A nanobody against a Lokiarchaeota JAB domain

This site posed a problem of mixed chemistry. On a largely helical surface of a JAB domain-containing protein from Candidatus Lokiarchaeota, greasy side chains lay beside polar and charged ones, so a binder had to cover the first kind without stranding the second. Every structure and outcome described here was computed, and none was measured.

Target: MEIKYEKDLIFFIEQNLFEGLVACVDAASPNEACGLIFGEVEETKVEGGFQYHYIAKIFECFESSEKSPVSFLIDNLELLNEKFEHAYNKHKLNLISIFHSHPGGSYPSGVDTRNMEYLDDCGNKAFKNQIWTIMDASTKELNGYIYLQNEFLQINVQKKE

Starting nanobody: QVQLVESGGGLVQVGGSLRLSCVVSGSPFGLYDIGWYRQAPGKRREMVADIDGYGRTEYAGSVKGRFTISRDNAKKTSYLQMNNVKPEDTGVYYCRLSLFKEYWGQGTQVTVSS

Structure prediction before any mutation:
């Protein structure tokens, strides 16, 4: 799978999983929440090429931390590996998104952009082409981003009933 | 401390087979990419085979159909099965473990003789 354009991606999340994100964010407040979204990536043939559907299935909320999401992941590799193995071994699900919240806004900060770049370039395939989902803690607006060709690009996020 | 120990290298006749092993200790294993690289004298280290945490594999074109990479997460071990070896397969074979940073083993020598 080789993703070239952000317009070719759609991130799908069902209402009850979205409510799980909201609960994680509310429990972490006033700190930023973070977590991992596991799911499936499907290649769908469309006119003129392919579309890639990231389908969220499971969300794992991490306990509230004052650290950035990347710092939390780096400091907690045993926990990260446990969640990865559980999702794959039990459900055959992939890590498809790294999630966190901001007190206001659903856009990457300067720190976020450096961390997204670091994980995309780290050489591990599980973190390649990850969707970074960011929730505004006050409005609950959810946006998604991918790092492509040295740019951070917003992608299409669709909430399904 | 993360440690990678390769074994199984040695002398093998052209057309023969050899199985390399890489045992990882001091680290979780399942999330990590693990791969095999080789380096012939005077040449750059090149990727031979790679397997990710989901079991998806990639191979250098020169070894496709002849080499098979696998992993056993319970034993924290990767295997490289080398079949129908050729003189150009001679080199030092290194195991690579990768998540946020990479770790390398010390290497095991494979020598293909006619």
């Amino acid at each position: 799978m080789e993703i070239k354009y952000e317009k070719d991606l759609i991130f799908f999340i069902e209402q009850n999983l979205f409510e799980g994100l909201v609960a994680c964010v509310d429990a972490a407040s006033p700190n930023e929440a973070c977590g991992l979204i596991f799911g499936e990536v499907e290649e769908t043939k469309v006119e003129g090429g392919f579309q890639y559907h990231y389908i969220a299935k499971i969300f794992e909320c991490f306990e509230s931390s004052e650290k950035s999401p990347v710092s939390f992941l780096i400091d907690n590799l045993e926990l990260l590996n446990e969640k990865f193995e559980h999702a794959y071994n039990k459900h055959k699900l992939n890590l498809i998104s790294i999630f966190h919240s901001h007190p206001g806004g659903s856009y990457p900060s300067g720190v976020d952009t450096r961390n997204m770049e670091y994980l995309d370039d780290c050489g591990n395939k599980a973190f390649k082409n990850q969707i970074w989902t960011i929730m505004d803690a006050s409005t609950k607006e959810l946006n998604g981003y991918i790092y492509l060709q040295n740019e951070f690009l917003q992608i299409n996020v669709q909430k399904k009933e | 401390q993360v440690q990678l120990v390769e074994s199984g290298g040695g002398l093998v006749q052209v057309g023969g087979s050899l199985r390399l092993s890489c045992v990882v200790s001091g680290s979780p294993f399942g999330l990590y990419d693990i791969g095999w690289y080789r380096q012939a004298p005077g040449k750059r280290r090149e990727m031979v085979a790679d397997i990710d945490g989901y079991g998806r594999t990639e191979y250098a074109g020169s070894v496709k159909g002849r080499f098979t990479i696998s992993r056993d997460n319970a034993k924290k071990t990767s295997y490289l099965q080398m079949n129908n070896v050729k003189p150009e397969d001679t080199g030092v074979y290194y195991c690579r473990l990768s998540l946020f940073k990479e770790y390398w083993g010390q290497g095991t020598q494979v020598t293909v003789s006619s």

Numbering runs sequentially along each chain and follows no antibody scheme. All substitutions were in the binder, and each mutant was built on the best design so far and compared with it.

The first mutant changed phenylalanine 29 to glutamine in CDR1 and glycine 53 to serine in CDR2. Phe29 had only grazed the target's Asn81 and Glu85, and Gly53 its Phe84 and Tyr88. With both substitutions in place, the target was predicted to be engaged far worse than by the starting design. No reliable pose emerged, which such slight contacts did not explain.

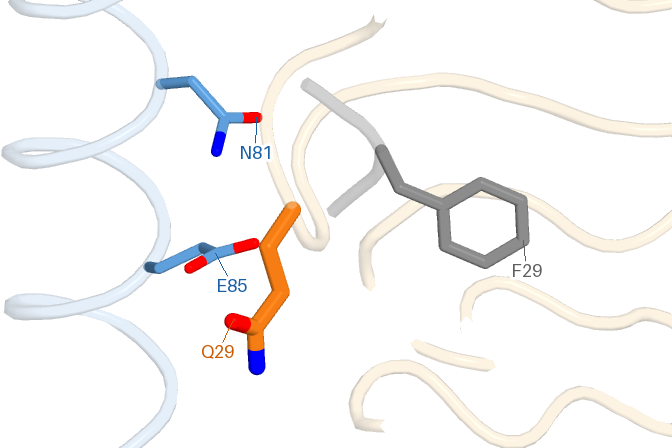
Phenylalanine 29 to glutamine, overlaid on the earlier pose near target Asn81 and Glu85, with the old side chain gray, the new one orange and target residues blue. Only one of the repeated predictions is pictured each time, with dashes for its possible hydrogen bonds; the description keeps to bonds found in a majority of the models.

In CDR3, serine 98, whose backbone hydrogen-bonded to the target's Asn124, was changed to valine. Predicted binding was greatly enhanced, and this became the best design so far. Val98 kept the bond and packed against target Gly123, while the binder's Asp33 gained a hydrogen bond to Asn124. The branched side chain probably filled space beside the glycine and steadied the binder's backbone.

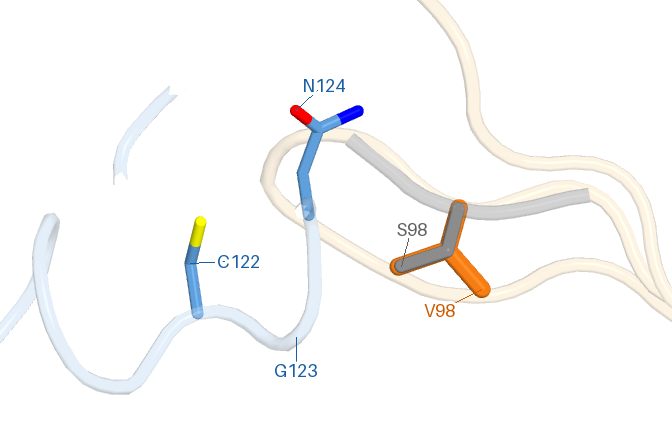
Serine 98 to valine, with target Cys122, Gly123 and Asn124.

Lysine 101 to phenylalanine replaced a CDR3 residue that had no lasting contact with the target. Carrying it, the binder was severely impaired in predicted binding. Phe101 reached target Ala126, but the pose shifted and the binder's Gly30 lost its backbone hydrogen bond to Glu85. The ring seemed to gain its contact at the expense of the existing fit.

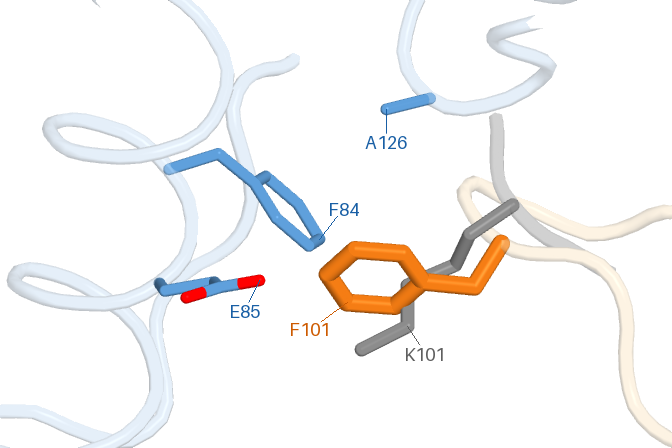
Lysine 101 to phenylalanine, with the old binder overlaid on the new pose, near target Phe84, Glu85 and Ala126.

Another mutant combined leucine 99 to valine with lysine 101 to phenylalanine. Leu99 had rested on the target's Asn124 and Phe127, while Lys101 had no steady partner. The pair was computed to be strongly destabilizing for binding. The binder docked differently, with the Val99 backbone bonded to target Asn129 and Phe101 against Phe84 and Tyr88. Since Phe101 had been harmful alone, the valine could not be judged.

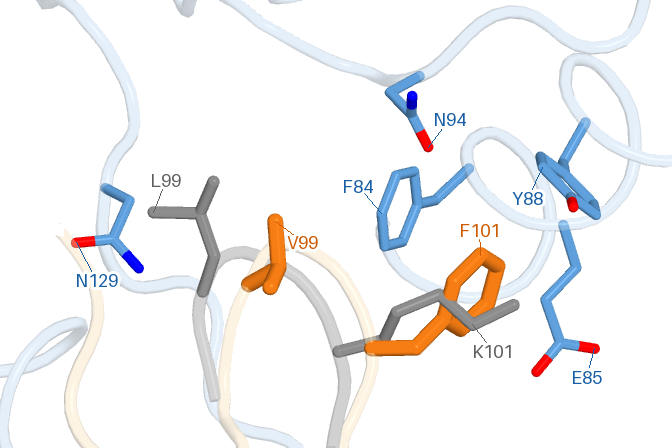
Leucine 99 to valine and lysine 101 to phenylalanine, with the old binder overlaid on the new pose, near target Phe84, Tyr88 and Asn129.

Phenylalanine 100 to methionine altered the CDR3 residue that sat among the target's Leu73, Ile74, Leu77, Leu80, Leu119 and Phe127. This complex was predicted to bind far less tightly than the best design so far. No pose could be assigned with confidence. Methionine is greasy too, but its flexible chain probably could not fill this hollow as a flat, rigid ring did.

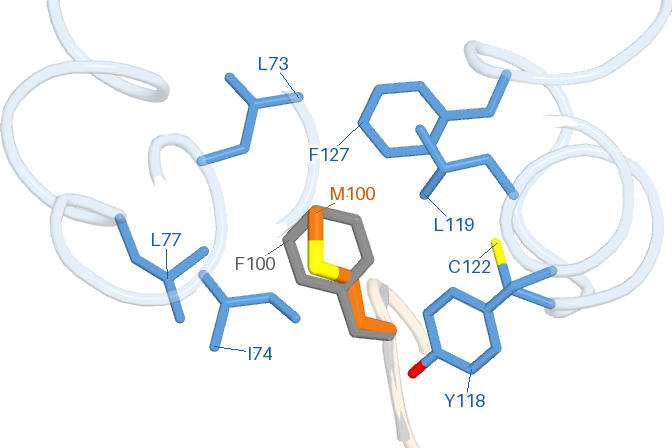
Phenylalanine 100 to methionine, among target Leu73, Ile74, Leu77, Leu119 and Phe127.

Phenylalanine 100 to isoleucine put a branched side chain in place of the ring in that same hydrophobic cluster. With it, the modelled engagement of the target was much worse. Again the pose was uncertain. Both replacements suggested that the hollow needed the size and shape of the ring as well as its hydrophobicity.

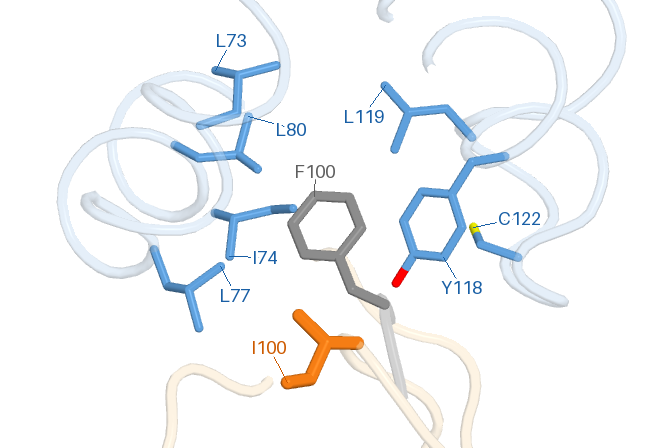
Phenylalanine 100 to isoleucine, overlaid on the earlier pose among target Leu73, Ile74, Leu77, Leu80 and Leu119.

Tyrosine 32 to valine in CDR1 came together with leucine 99 to isoleucine in CDR3. Tyr32 had brushed the target's Leu77, Asn81 and Asn124, and Leu99 had packed against Asn124 and Phe127. Predicted binding was enhanced, and both substitutions were kept. Ile99 now lay against Leu77 and made a backbone hydrogen bond to Asn124, which the binder's Val98 also packed against and Val32 only skimmed. The bonds from binder Gly30 to Glu85 and from Asp33 to Asn124 were lost. CDR3 may have seated more snugly, but neither substitution could be credited alone.

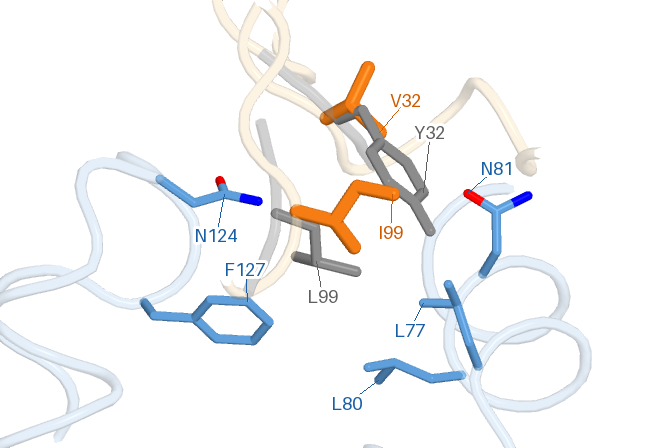
Leucine 99 to isoleucine and tyrosine 32 to valine, with target Leu77, Asn81, Asn124 and Phe127.

Leucine 31 to proline changed a CDR1 residue that packed against the target's Leu80, Asn81, Phe84 and Phe127 and hydrogen-bonded through its backbone to Asn81 and Asn124. Carrying proline, the binder was expected to be heavily impaired in binding. It found no dependable pose. Proline lacks an amide hydrogen and restricts the backbone, so it likely disturbed those bonds while covering less hydrophobic surface.

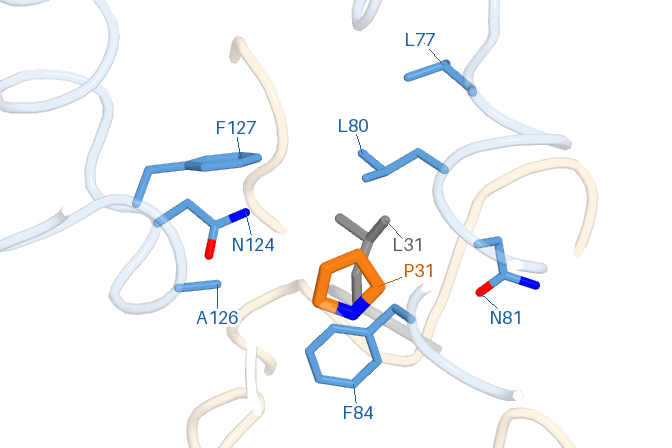
Leucine 31 to proline, with target Leu80, Asn81, Phe84, Asn124 and Phe127.

Proline 28 to alanine in CDR1 was paired with valine 98 to aspartate. Pro28 had lain against the target's Leu77, Glu78 and Asn81, and Val98 against Gly123 and Asn124, with a backbone bond to the latter. The computed effect on binding was sharply destabilizing. No trustworthy pose resulted. A looser CDR1 or a charge pressed against the target's loop could each have been responsible.

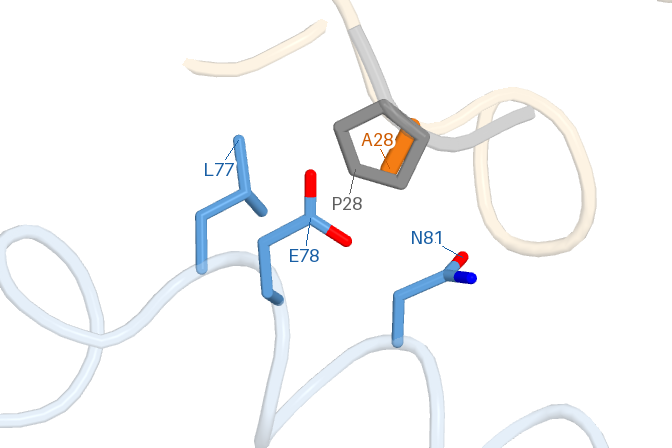
Proline 28 to alanine, overlaid on the earlier pose beside target Leu77, Glu78 and Asn81.

Lysine 101, by now in faint contact with the target's Tyr118, was changed to tryptophan. The complex was predicted to bind much less tightly than the best design so far. Trp101 met target Asn81 in a shifted pose, and the binder's Leu31 and Phe100 lost their packing with Phe127 and Tyr118, respectively. Like phenylalanine, this large ring apparently drew the binder out of position.

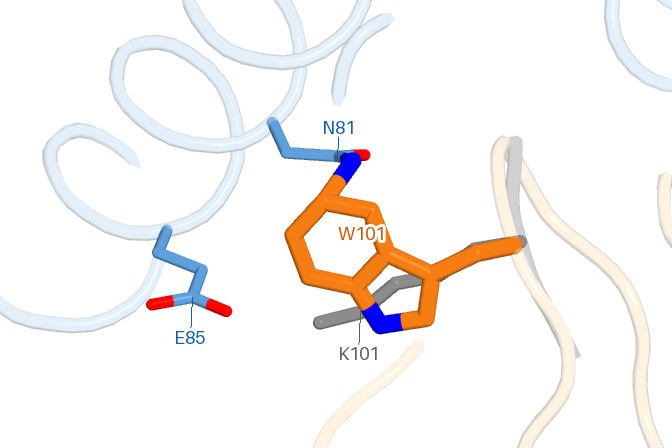
Lysine 101 to tryptophan, with the old binder overlaid on the new pose, near target Asn81 and Glu85.

Leucine 31 to glutamate placed an acid where the leucine had touched the target's Leu80, Asn81, Phe84 and Phe127. With glutamate there, the target was predicted to be engaged far more poorly. The pose was unresolved, plausibly because burying a carboxylate among hydrophobic residues costs it water and offers little in return.

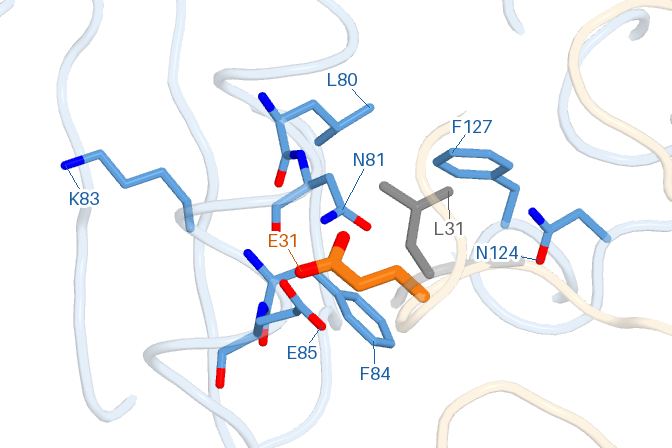
Leucine 31 to glutamate, overlaid on the earlier pose near target Leu80, Asn81, Phe84 and Phe127.

Leucine 31 to isoleucine moved the branch point of the side chain facing that same patch. Predicted binding was enhanced, and the mutant became the best design so far. Ile31 retained the leucine's packing and both backbone bonds, and added target Ala126. Unlike proline or glutamate, it offered both an ordinary backbone and a greasy side chain, whose shape seemed to fit more closely.

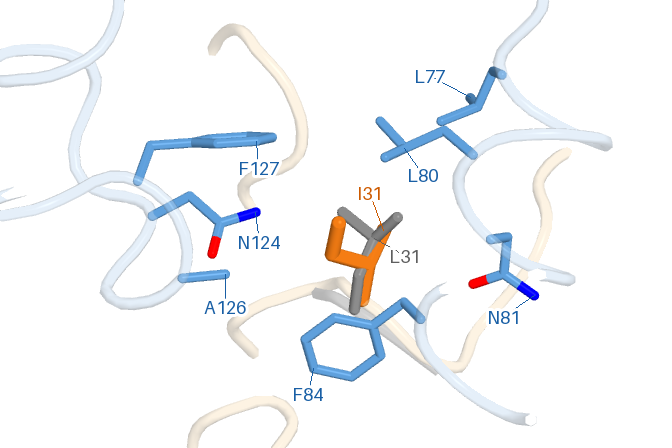
Leucine 31 to isoleucine, with target Leu80, Asn81, Phe84, Ala126 and Phe127.

Glycine 53, which lightly touched the target's Phe84, was changed to serine on its own. The binder was essentially unchanged in predicted binding, and the substitution was not kept. Ser53 packed against Phe84, while the binder's Phe100 lost contact with Leu77. This tolerance pointed to the loss of Phe29, perhaps a support for CDR1, as the trouble in the first mutant, although the surrounding design had since changed.

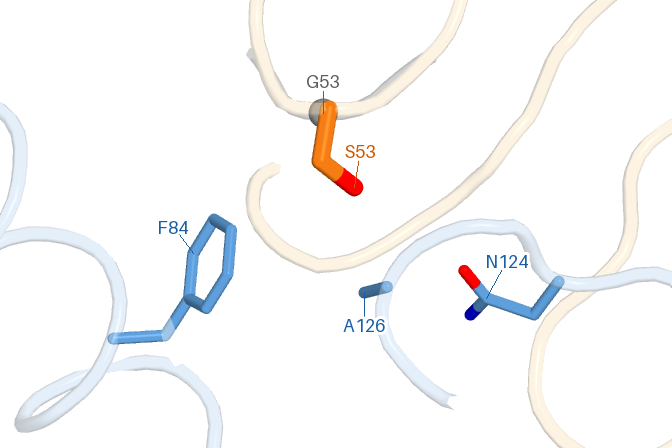
Glycine 53 to serine, with target Phe84, Asn124 and Ala126.

Proline 28 to glycine was combined with arginine 56 to tryptophan in CDR2. Pro28 had packed against the target's Leu77, Glu78 and Asn81, whereas Arg56 had just reached Lys125. The pair was computed to be strongly destabilizing for binding. Gly28 hardly met Asn81, Trp56 found no steady partner, and the binder's Ile31 stopped packing against Asn81, suggesting that CDR1 had loosened.

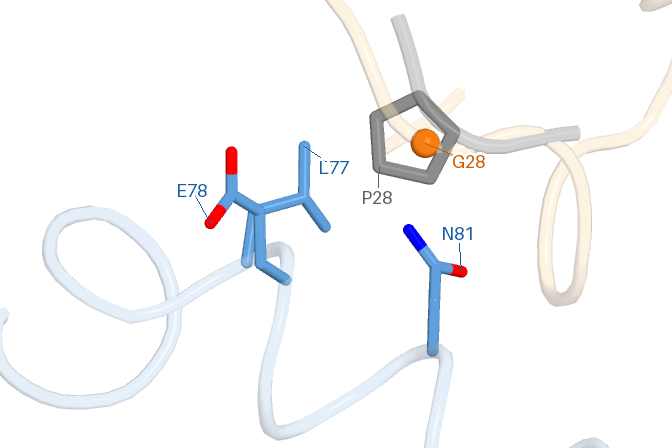
Proline 28 to glycine, from the mutant with Trp56, beside target Leu77, Glu78 and Asn81.

Proline 28 to glycine was also tried with arginine 56 to isoleucine, replacing the same helix-facing ring and the same marginal neighbor of target Lys125. This complex was predicted to bind far less tightly than the best design so far. The binder's Tyr54 gained contact with Ala126, but Ile56 made no lasting contact, Gly28 only grazed Asn81, and Ile31 again lost its packing there. Removing the proline was the likelier cause, though it was never tested apart from another substitution.

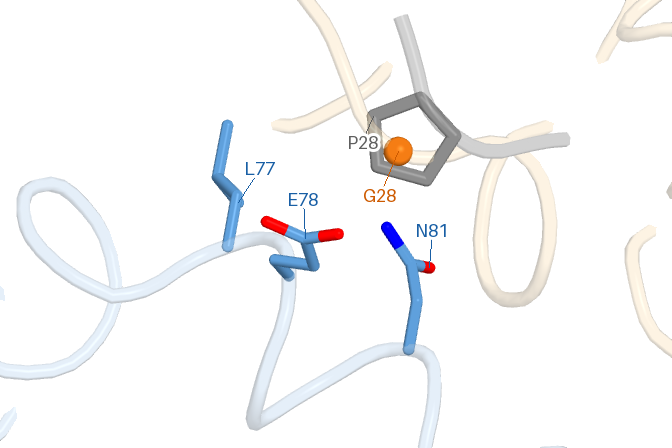
Proline 28 to glycine, from the mutant with Ile56, beside target Leu77, Glu78 and Asn81.

The best design overall carried Ile31, Val32, Val98 and Ile99. Its predicted binding was far better than that of the starting nanobody, and its interface was modelled with confidence.

Final nanobody: QVQLVESGGGLVQVGGSLRLSCVVSGSPFGIVDIGWYRQAPGKRREMVADIDGYGRTEYAGSVKGRFTISRDNAKKTSYLQMNNVKPEDTGVYYCRLVIFKEYWGQGTQVTVSS

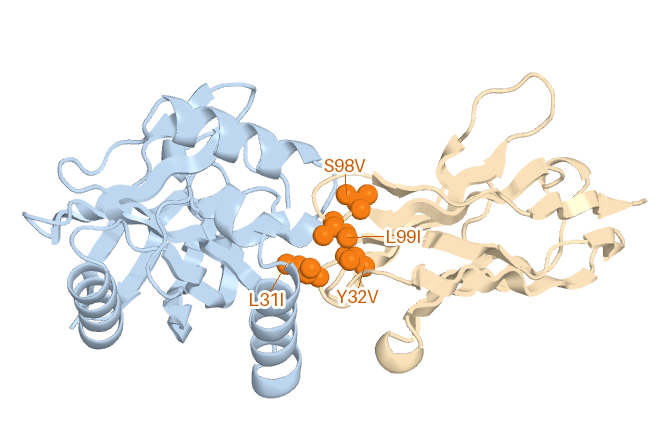
The final complex, with the target pale blue, the binder pale orange and side chains that differ from the start as orange spheres.

The predictions favored a binder with two hydrophobic anchors: the ring of Phe100 in the hollow around the target's Leu73, Ile74, Leu77, Leu80, Tyr118, Leu119 and Phe127, and Ile31 against Leu80, Phe84, Ala126 and Phe127. Branched, nonpolar residues suited binder positions 98 and 99, whose backbones joined that of Ile31 in bonding to target Asn124. Binder Pro28 on the helix and Phe29 beside it appeared worth keeping. The binder's Asp33 and Asp50 formed salt bridges with target Lys125, and its Tyr54 lay against Phe84, Tyr88 and Asn94, though these three binder residues were never varied. The predictions disfavored methionine or isoleucine at binder position 100, proline or an acid at 31, and large aromatic rings at 101, where new contacts came with a displaced pose.